# Antibody Fv variants against UreE, one interface change at a time

The starting design is an antibody Fv that the model cannot place with confidence on its target, the urease accessory protein UreE from Halobacteria. Every structure and binding effect described here is computed, not measured.

Target sequence, possibly a single domain: MADRIASDTESVATHRLTIETVGRTSRPRLELPAELDLEAGDVVRLTLDGGEYHARVESNLDGALELRGAFDNTRLARSDDGEDRLAAWVDDSGVDPGRSVLLDVLTEGYHYGLREPGERVVYTARDPPDDSLSRIADSLEE

Starting design: VH: QVQLVQSGAEVKKPGASVKVSCKAFGYTFTDYYYHWVRQAPGQGLEWVGWISPADGVTRYAQKFQGRVTMTRDTSISTAYMELSRLRSDDTAVYYCARGIKPGNYIPGSWGQGTMVTVSS VL: DIQMTQSPSSVSASVGDRVTIACQASQYIDEELNWYQQRPGKAPQLLIYAADRLHSGVPSRFSGSGSGTDFTLTINSLQPEDFATYYCQQSGQLPYTFGGGTKLEIK

Co-folded model of the target and the binder:
């Protein structure tokens, strides 16, 4: 089931994220806002640059959640293996460390979009598959 | 080279409508956003709205909602802005502007402008 | 709507001078601030986008800075062709409002 939804639709929540790195050769990191209902170890669907990828939610030293990469499938995202599509996108977009990018909430807990400021994106929003629903249901019962 | 060519000057009476065209050359018309911005004589710039030719979606400044219609004809790479129920304070140069790159709505390249004069 | 306040509204300067123009947004707009130059009788031209990014073909004597609500355009070593009106514009929230302009005149 897929719905088309534009990034500037009022029902789409948008968060500003700051791109961080340690030195120019370090991989980009995106600290996630605390209000997202996510946990370390979660794998989310991430749309960027017209592609749909998968990103593992990681915990940083301060205990905040962040994304450190995006991969072609869930297995690669969990193992941090393969081509990092997030790093490629940051390089291609020319967005320097310290600059903002935008995170759009398409399906809470499951599907998010990334875009540059000044971009308007029309997404195909996805729903979670059945085998992941028990974890989401446990989170919602709290 | 990016080129936007607008239609010629118009003189209209109050209550009439005007339709200004903006033809794109040298790139894929549907990849970009097209803005309309106006400037009354001796005044600053005022954003009117934009259109995405790929899907025809528009966004207008609230001030123009209900009076402005932006359309396009993708077969001739042309964007249009129509302003209805004209009044004397609609007298201005109307510019079209293309986004700086595909999928980005920051205005970059500008047309030459179209003078619209509303007088009785 | 986000109001964009430019200062000064006009400034007189000589060729070779350094000029700084300010733009203030009524709300937080991150880096989504653009600068345009308009010579008399001509269409505006983009100089700077995303606060500090120089548009293609724009001379390096132009620079932009700022984030949040306070932004500046700096022109180093003014040239005769730089005497024009300058506008800021925010593109962070619809409608994409312009500042009132700063007219740079020859002294």
């Amino acid at each position: 089931m897929a719905d088309r939804i534009a990034s500037d639709t009022e029902s789409v929540a948008t968060h500003r994220l700051t791109i961080e790195t340690v030195g120019r050769t370090s991989r980009p990191r995106l600290e996630l806002p605390a209000e997202l209902d996510l946990e370390a170890g979660d794998v989310v669907r991430l749309t960027l640059d017209g592609g749909e990828y998968h990103a593992r939610v990681e915990s940083n030293l301060d205990g905040a959640l962040e994304l450190r990469g995006a991969f072609d499938n869930t297995r690669l995202a969990r193992s941090d293996d393969g081509e990092d599509r997030l790093a490629a996108w940051v390089d291609d977009s020319g967005v320097d460390p310290g600059r903002s990018v935008l995170l759009d909430v398409l399906t809470e807990g499951y599907h998010y979009g990334l875009r540059e400021p000044g971009e308007r994106v029309v997404y195909t929003a996805r729903d979670p598959p059945d085998d992941s629903l028990s974890r989401i249901a446990d989170s919602l019962e709290e | 080279q990016v080129q936007l060519v607008q239609s010629g000057a118009e003189v209209k009476k109050p209550g009439a409508s005007v339709k200004v065209s903006c033809k794109a050359f040298g790139y894929t018309f549907t990849d970009y956003y097209y803005h309309w911005v106006r400037q009354a004589p001796g005044q600053g710039l005022e954003w009117v709205g934009w259109i995405s030719p790929a899907d025809g979606v528009t966004r207008y400044a609230q001030k123009f909602q209900g009076r402005v219609t932006m359309t396009r004809d993708t077969s001739i790479s042309t964007a249009y802005m129509e302003l209805s129920r004209l009044r004397s304070d609609d007298t201005a140069v109307y510019y079209c502007a293309r986004g700086i790159k595909p999928g980005n709505y920051i205005p970059g390249s500008w047309g030459q402008g179209t003078m619209v004069t509303v007088s009785s | 709507d986000i109001q964009m306040t430019q200062s000064p509204s006009s400034v007189s300067a000589s060729v070779g001078d350094r000029v700084t123009i300010a733009c203030q947004a009524s709300q937080y707009i991150d880096e989504e601030l653009n600068w345009y130059q308009q010579r008399p009788g001509k269409a505006p031209q983009l100089l700077i986008y995303a606060a500090d990014r120089l548009h293609s073909g724009v001379p390096s004597r132009f620079s932009g800075s700022g984030s949040g609500t306070d932004f500046t355009l700096t022109i180093n070593s003014l040239q005769p062709e730089d005497f024009a009106t300058y506008y800021c514009q925010q593109s962070g929230q619809l409608p994409y409002t312009f500042g009132g302009g700063t007219k740079l005149e020859i002294k």

Binder residues carry H: for the heavy chain or L: for the light chain, and target residues have no prefix. Numbering is sequential along each chain.

## 1. H:G103I and H:Y105Q

With H:G103I and H:Y105Q in CDR-H3, the variant scores below the start. A flexible glycine becomes branched and bulky, while an aromatic ring gives way to a polar amide. Neither design has a reliable pose, so contacts cannot explain the drop. The start remains the current lead.

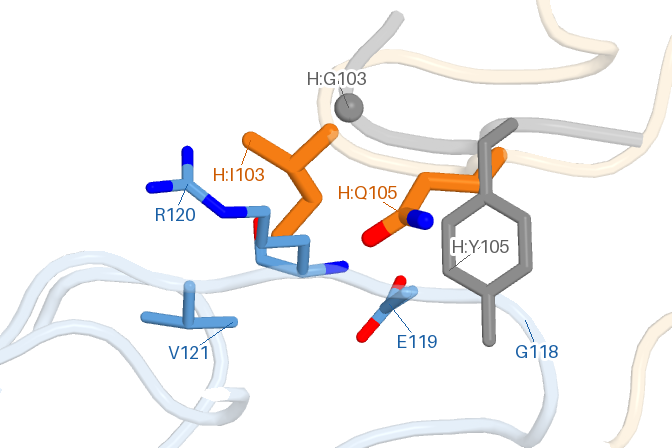
H:G103I and H:Y105Q near target G118, E119, R120 and V121, with old side chains gray, new ones orange and target residues blue. Each close-up shows one of several predicted models, with close polar atoms joined by dashes; the text goes by what most predictions agree on, which may be fewer bonds.

## 2. H:Y105W, L:E31R and L:R53E

Combining H:Y105W, L:E31R and L:R53E weakens predicted binding. These mutations enlarge the CDR-H3 ring and reverse a charge in each of CDR-L1 and CDR-L2. Placement is still uncertain, leaving no contact to blame, and all three are dropped.

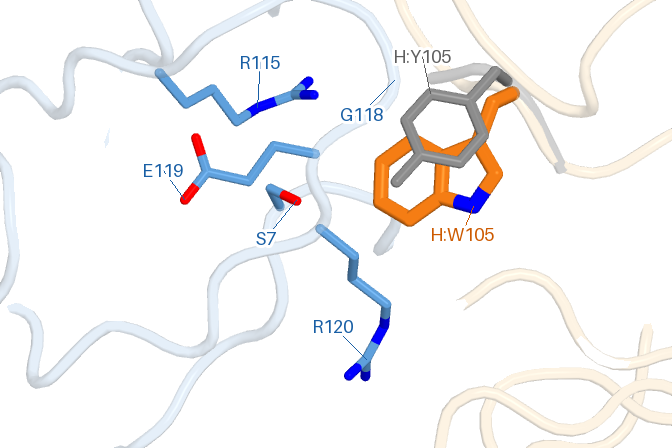
H:Y105W near target S7, R115, G118, E119 and R120, with the old binder laid onto the new pose.

## 3. H:Y105L

H:Y105L alone scores far above the start and becomes the current lead. The Fv now has a defined pose, in which H:L105 makes a backbone-to-backbone hydrogen bond with target G118 and rests against R120, both loop residues. Tyrosine has the same backbone groups, so the likely advantage is fit: a compact, nonpolar side chain may let the two backbones approach.

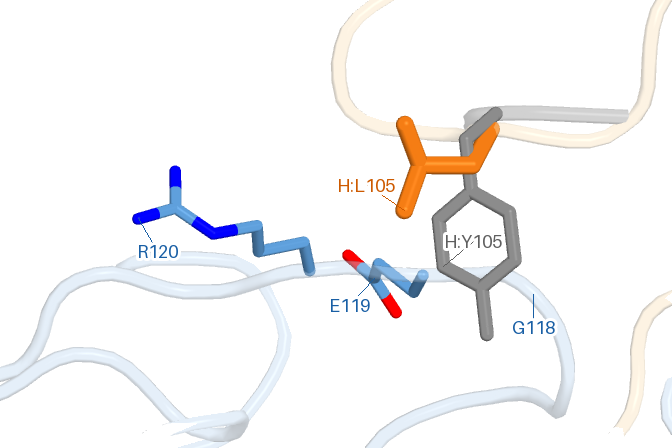
H:Y105L beside target G118, E119 and R120.

## 4. H:W50H

H:W50H, in CDR-H2, makes the design far less likely to bind, by the model. The tryptophan lies against target R120, whereas with histidine the whole pose becomes uncertain. A broad indole is a good surface for an arginine side chain, and the smaller, more polar imidazole probably cannot replace it. H:W50 stays.

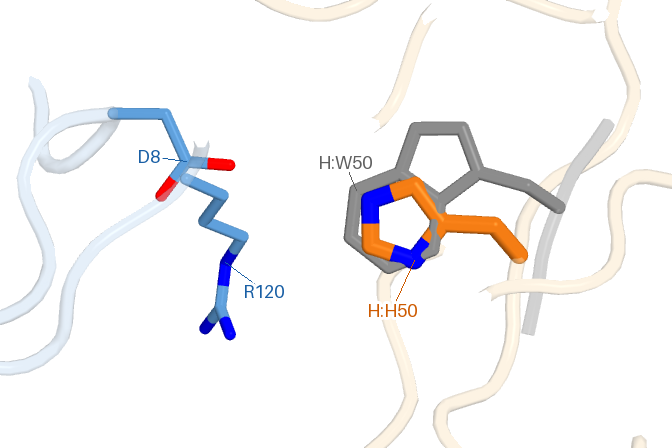
H:W50H with target D8 and R120.

## 5. H:L105I and L:E31D

The pair H:L105I and L:E31D scores far below the current lead and is discarded. Isoleucine keeps the backbone bond to target G118, but leans on that glycine instead of R120. In CDR-L1, the shorter acid trades a hydrogen bond to S100 for a salt bridge with R99. Branching next to the backbone may keep isoleucine from reaching R120, though either mutation could be responsible.

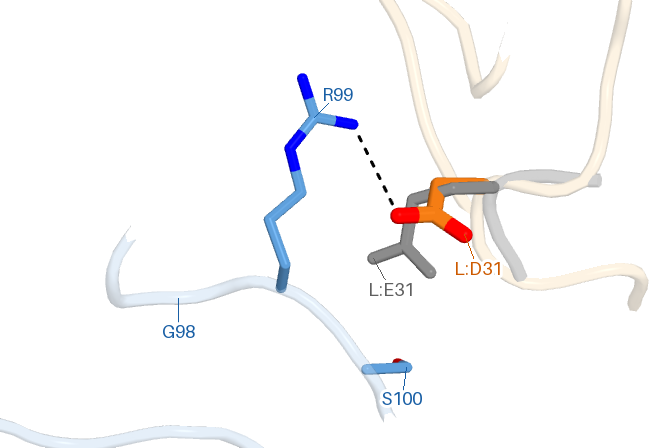
L:E31D beside target G98, R99 and S100.

## 6. H:N104S and L:D30W

Carrying H:N104S and L:D30W, this variant is expected to be a stronger binder, and both mutations enter the current lead. H:S104 only grazes target G118 and E119, where asparagine sat against G118. L:W30 gives up the aspartate's salt bridge to the strand residue R16 but stays in contact with it. Elsewhere, L:E31 gains a hydrogen bond to the S100 backbone, and H:I106 leaves G118. An indole against arginine may repay the lost charge pair, but the two mutations' effects cannot be separated.

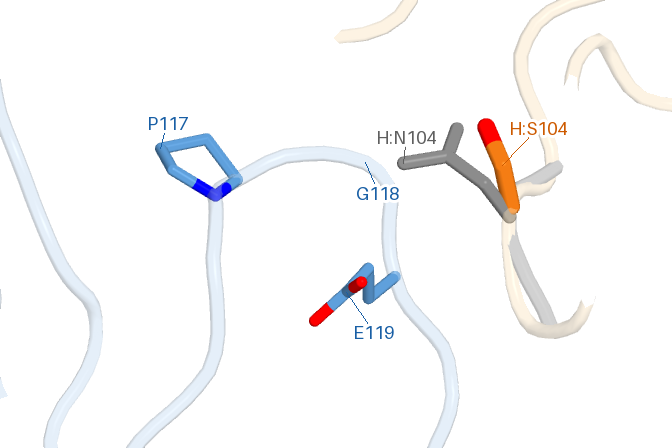
H:N104S next to target P117, G118 and E119.

## 7. L:E31Y and L:E32Y

With L:E31Y and L:E32Y, predicted binding is much weaker, so both glutamates stay. L:E31 touches target R99 and hydrogen bonds to S100, while its replacement finds no lasting partner. L:E32 forms a salt bridge with R16 and sits against P117, while tyrosine merely brushes P117 and G118.

The pose also shifts. H:D55 and H:V57 reach R120, but H:L105 loses its G118 bond and R120 contact, and L:W30 leaves R16. The acids plausibly help position the Fv over this arginine-rich surface.

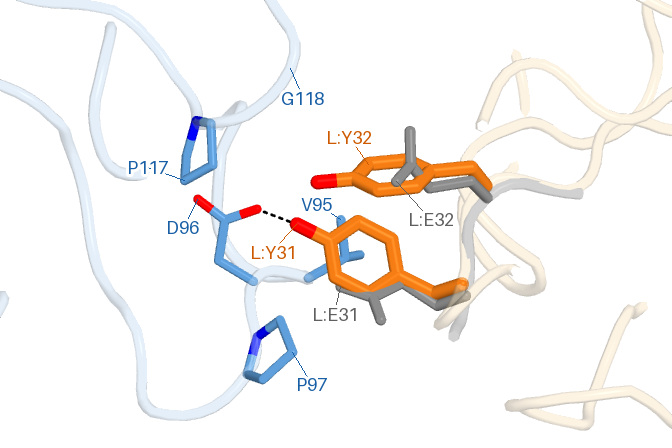
L:E31Y and L:E32Y with target V95, D96, P97, P117 and G118, the old binder overlaid on the new pose.

## 8. H:G103Y, L:E31I and L:R53W

Together, H:G103Y, L:E31I and L:R53W leave predicted binding about unchanged and are not kept. H:Y103 retains glycine's backbone bond to target R120 and adds contact with E119 and V121. L:I31 meets P117 instead of R99 and S100. L:W53 lies against R99 and E116, giving up arginine's E116 salt bridge and G94 backbone bond but removing a positive charge near R99.

H:I106 and L:W30 gain packing, while L:E32 loses R16 and P117 and L:A50 loses its hydrogen bond to R99. Added surface contact seems roughly to offset the lost polar interactions.

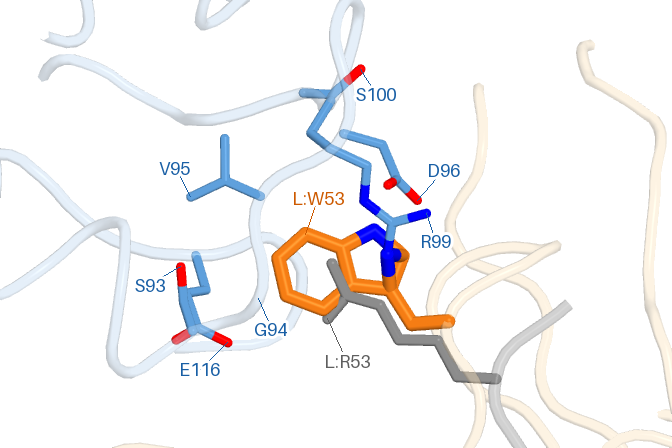
L:R53W among target S93, G94, V95, D96, R99, S100 and E116.

## 9. H:Y33I, L:S91Y and L:G92Y

H:Y33I, L:S91Y and L:G92Y give a variant that scores above the current lead and replaces it. In CDR-H1, H:I33 still touches target R120 but lacks tyrosine's hydrogen bonds to it. R120 gains a hydrogen bond from H:S52, a salt bridge with H:D55 and contact with H:V57, and is no longer close to the positive H:R59.

In CDR-L3, where neither original residue had a consistent partner, L:Y91 settles against G118 and L:Y92 skims R16. L:E31 loses its bonds to S100. The smaller isoleucine may let R120 settle toward CDR-H2, although the new tyrosines could equally account for the gain.

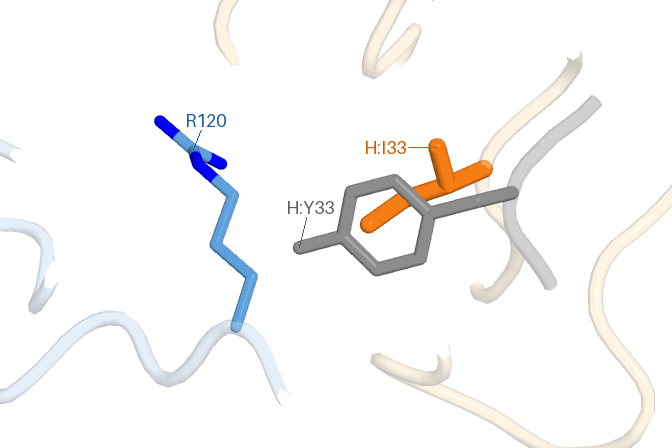
H:Y33I beside target R120.

## 10. H:I33D and L:W30E

With H:I33D and L:W30E, the design is expected to be a far weaker binder, and neither is retained. Aspartate hardly reaches target R120, which isoleucine contacted. L:E30 stays against R16, adding a salt bridge to it and a hydrogen bond to S100, while H:L105 loses its packing against G118. One plausible cost is an acid left poorly paired where a nonpolar side chain supported R120.

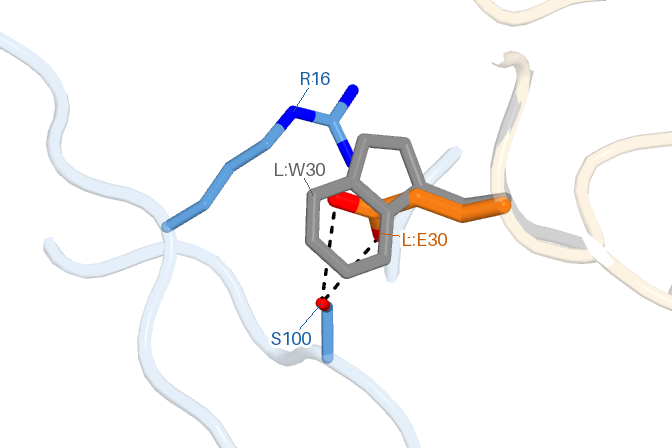
L:W30E with target R16 and S100.

## 11. L:W30L and L:E31Y

L:W30L plus L:E31Y scores below the current lead, which stands. Leucine makes only glancing contact with target R16 and S100, where tryptophan lay against R16. L:Y31 still touches R99 and hydrogen bonds to the S100 backbone, but the glutamate's R99 salt bridge is gone. Looser engagement of both arginines may explain the decline.

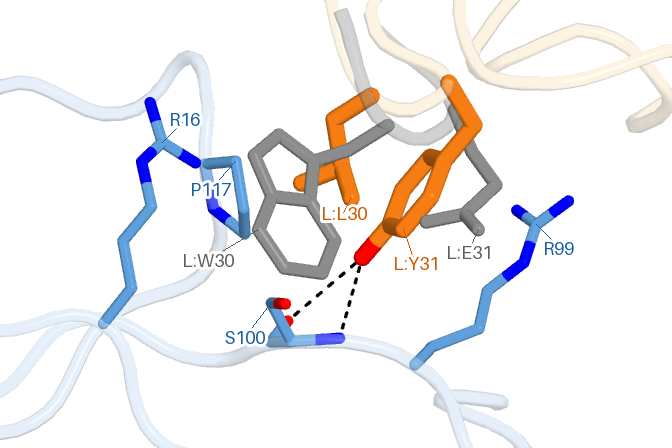
L:W30L and L:E31Y near target R16, R99, S100 and P117.

## 12. H:G103Y, H:L105D and L:E32Y

H:G103Y, H:L105D and L:E32Y make binding far less likely, by the model, and are discarded. No dependable pose remains, whereas the original residues supply backbone bonds to target R120 and G118 and a salt bridge to R16. Aspartate is a reasonable suspect, since it replaces leucine's nonpolar surface with a negative charge near E119, but this variant does not isolate it.

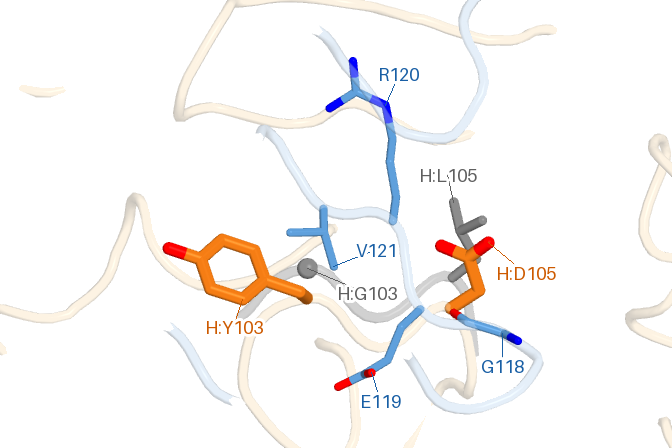
H:G103Y and H:L105D with target G118, E119, R120 and V121.

## 13. L:W30Y, L:Y92K and L:Y96L

The set L:W30Y, L:Y92K and L:Y96L scores about level with the current lead and is not adopted. L:Y30 rests on target R16 as tryptophan does, suggesting that either ring can serve. L:K92, like the tyrosine, only skims R16, and neither L:Y96 nor L:L96 engages the target consistently. H:L105 loses its R120 contact and L:E31 its R99 salt bridge, with little net effect.

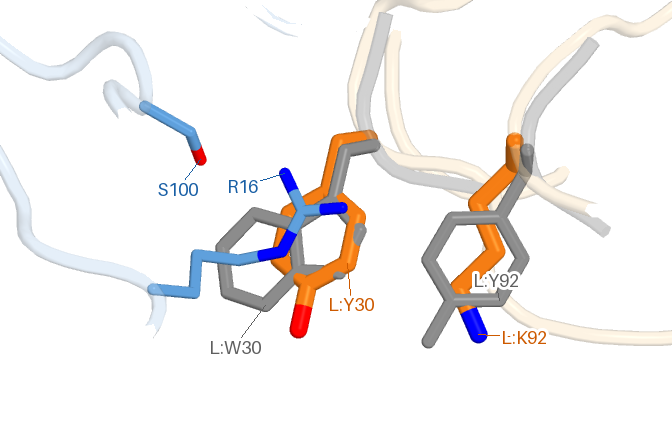
L:W30Y and L:Y92K beside target R16 and S100.

## 14. L:E32Y

On its own, L:E32Y gives weaker predicted binding, so the glutamate stays. Tyrosine keeps contact with target P117 and adds S100, and L:E31 regains its hydrogen bonds to S100. The R16 salt bridge disappears, however, and that charge pair appears to be worth more than these additions.

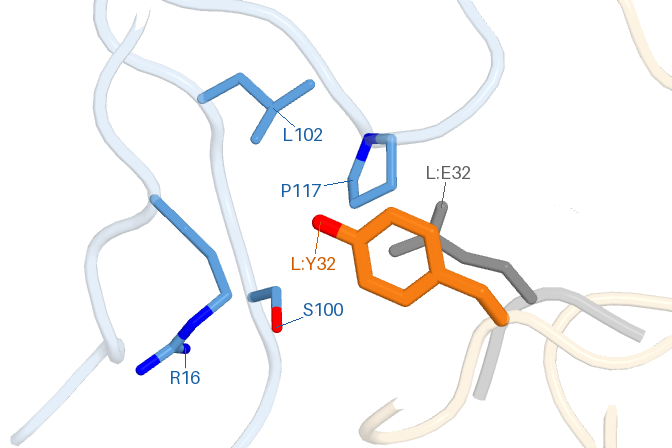
L:E32Y among target R16, S100, L102 and P117.

## 15. H:R59N

H:R59N, in CDR-H2, leaves predicted binding about the same, and the current lead is kept. Arginine forms a salt bridge with the target loop residue D8 and hydrogen bonds to its backbone, while asparagine scarcely reaches it. L:D52 also comes near the like-charged D96. The D8 interactions apparently contribute little, perhaps because water competes for them.

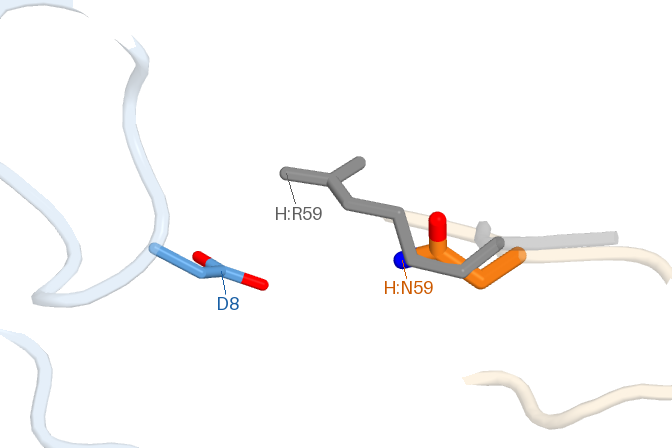
H:R59N beside target D8.

## The final design and what the predictions favor

The best design is variant 9, which scores far above the start and has a confidently predicted interface. It carries H:Y33I, H:N104S, H:Y105L, L:D30W, L:S91Y and L:G92Y.

Final design: VH: QVQLVQSGAEVKKPGASVKVSCKAFGYTFTDYIYHWVRQAPGQGLEWVGWISPADGVTRYAQKFQGRVTMTRDTSISTAYMELSRLRSDDTAVYYCARGIKPGSLIPGSWGQGTMVTVSS VL: DIQMTQSPSSVSASVGDRVTIACQASQYIWEELNWYQQRPGKAPQLLIYAADRLHSGVPSRFSGSGSGTDFTLTINSLQPEDFATYYCQQYYQLPYTFGGGTKLEIK

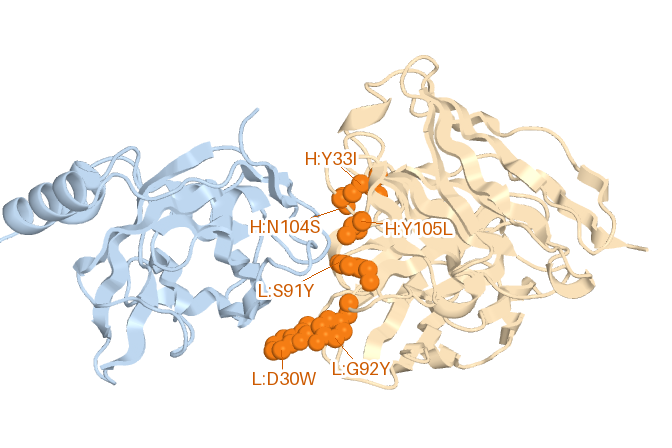
The whole final complex, with the target pale blue, the binder pale orange and side chains that differ from the start as orange spheres.

The predictions favor a close fit to the target loop from E116 to R120. H:G103 and H:L105 bond to its backbone, H:K101 pairs with E116 and E119, and L:Y91 covers G118. R120 is surrounded by nonpolar surface from H:I33, H:W50, H:V57 and H:L105, with H:S52 and H:D55 as polar partners. Single mutations give the clearest support to the compact leucine H:L105 and the large aromatic H:W50.

On the light chain, the model favors rings and acids facing target arginines. R16 takes an aromatic such as L:W30 together with the glutamate L:E32, while R99 pairs with L:E31 and L:D52. H:R59, L:Y92 and L:Y96 look more tolerant of change.

The predictions argue against shrinking H:W50 to histidine, returning H:L105 to tyrosine or trading L:E32 for tyrosine. Acids in place of H:I33 or H:L105 also look risky, though that evidence comes from combined mutations. Around these arginines, the model appears to want well-fitted nonpolar surface as well as opposite charge.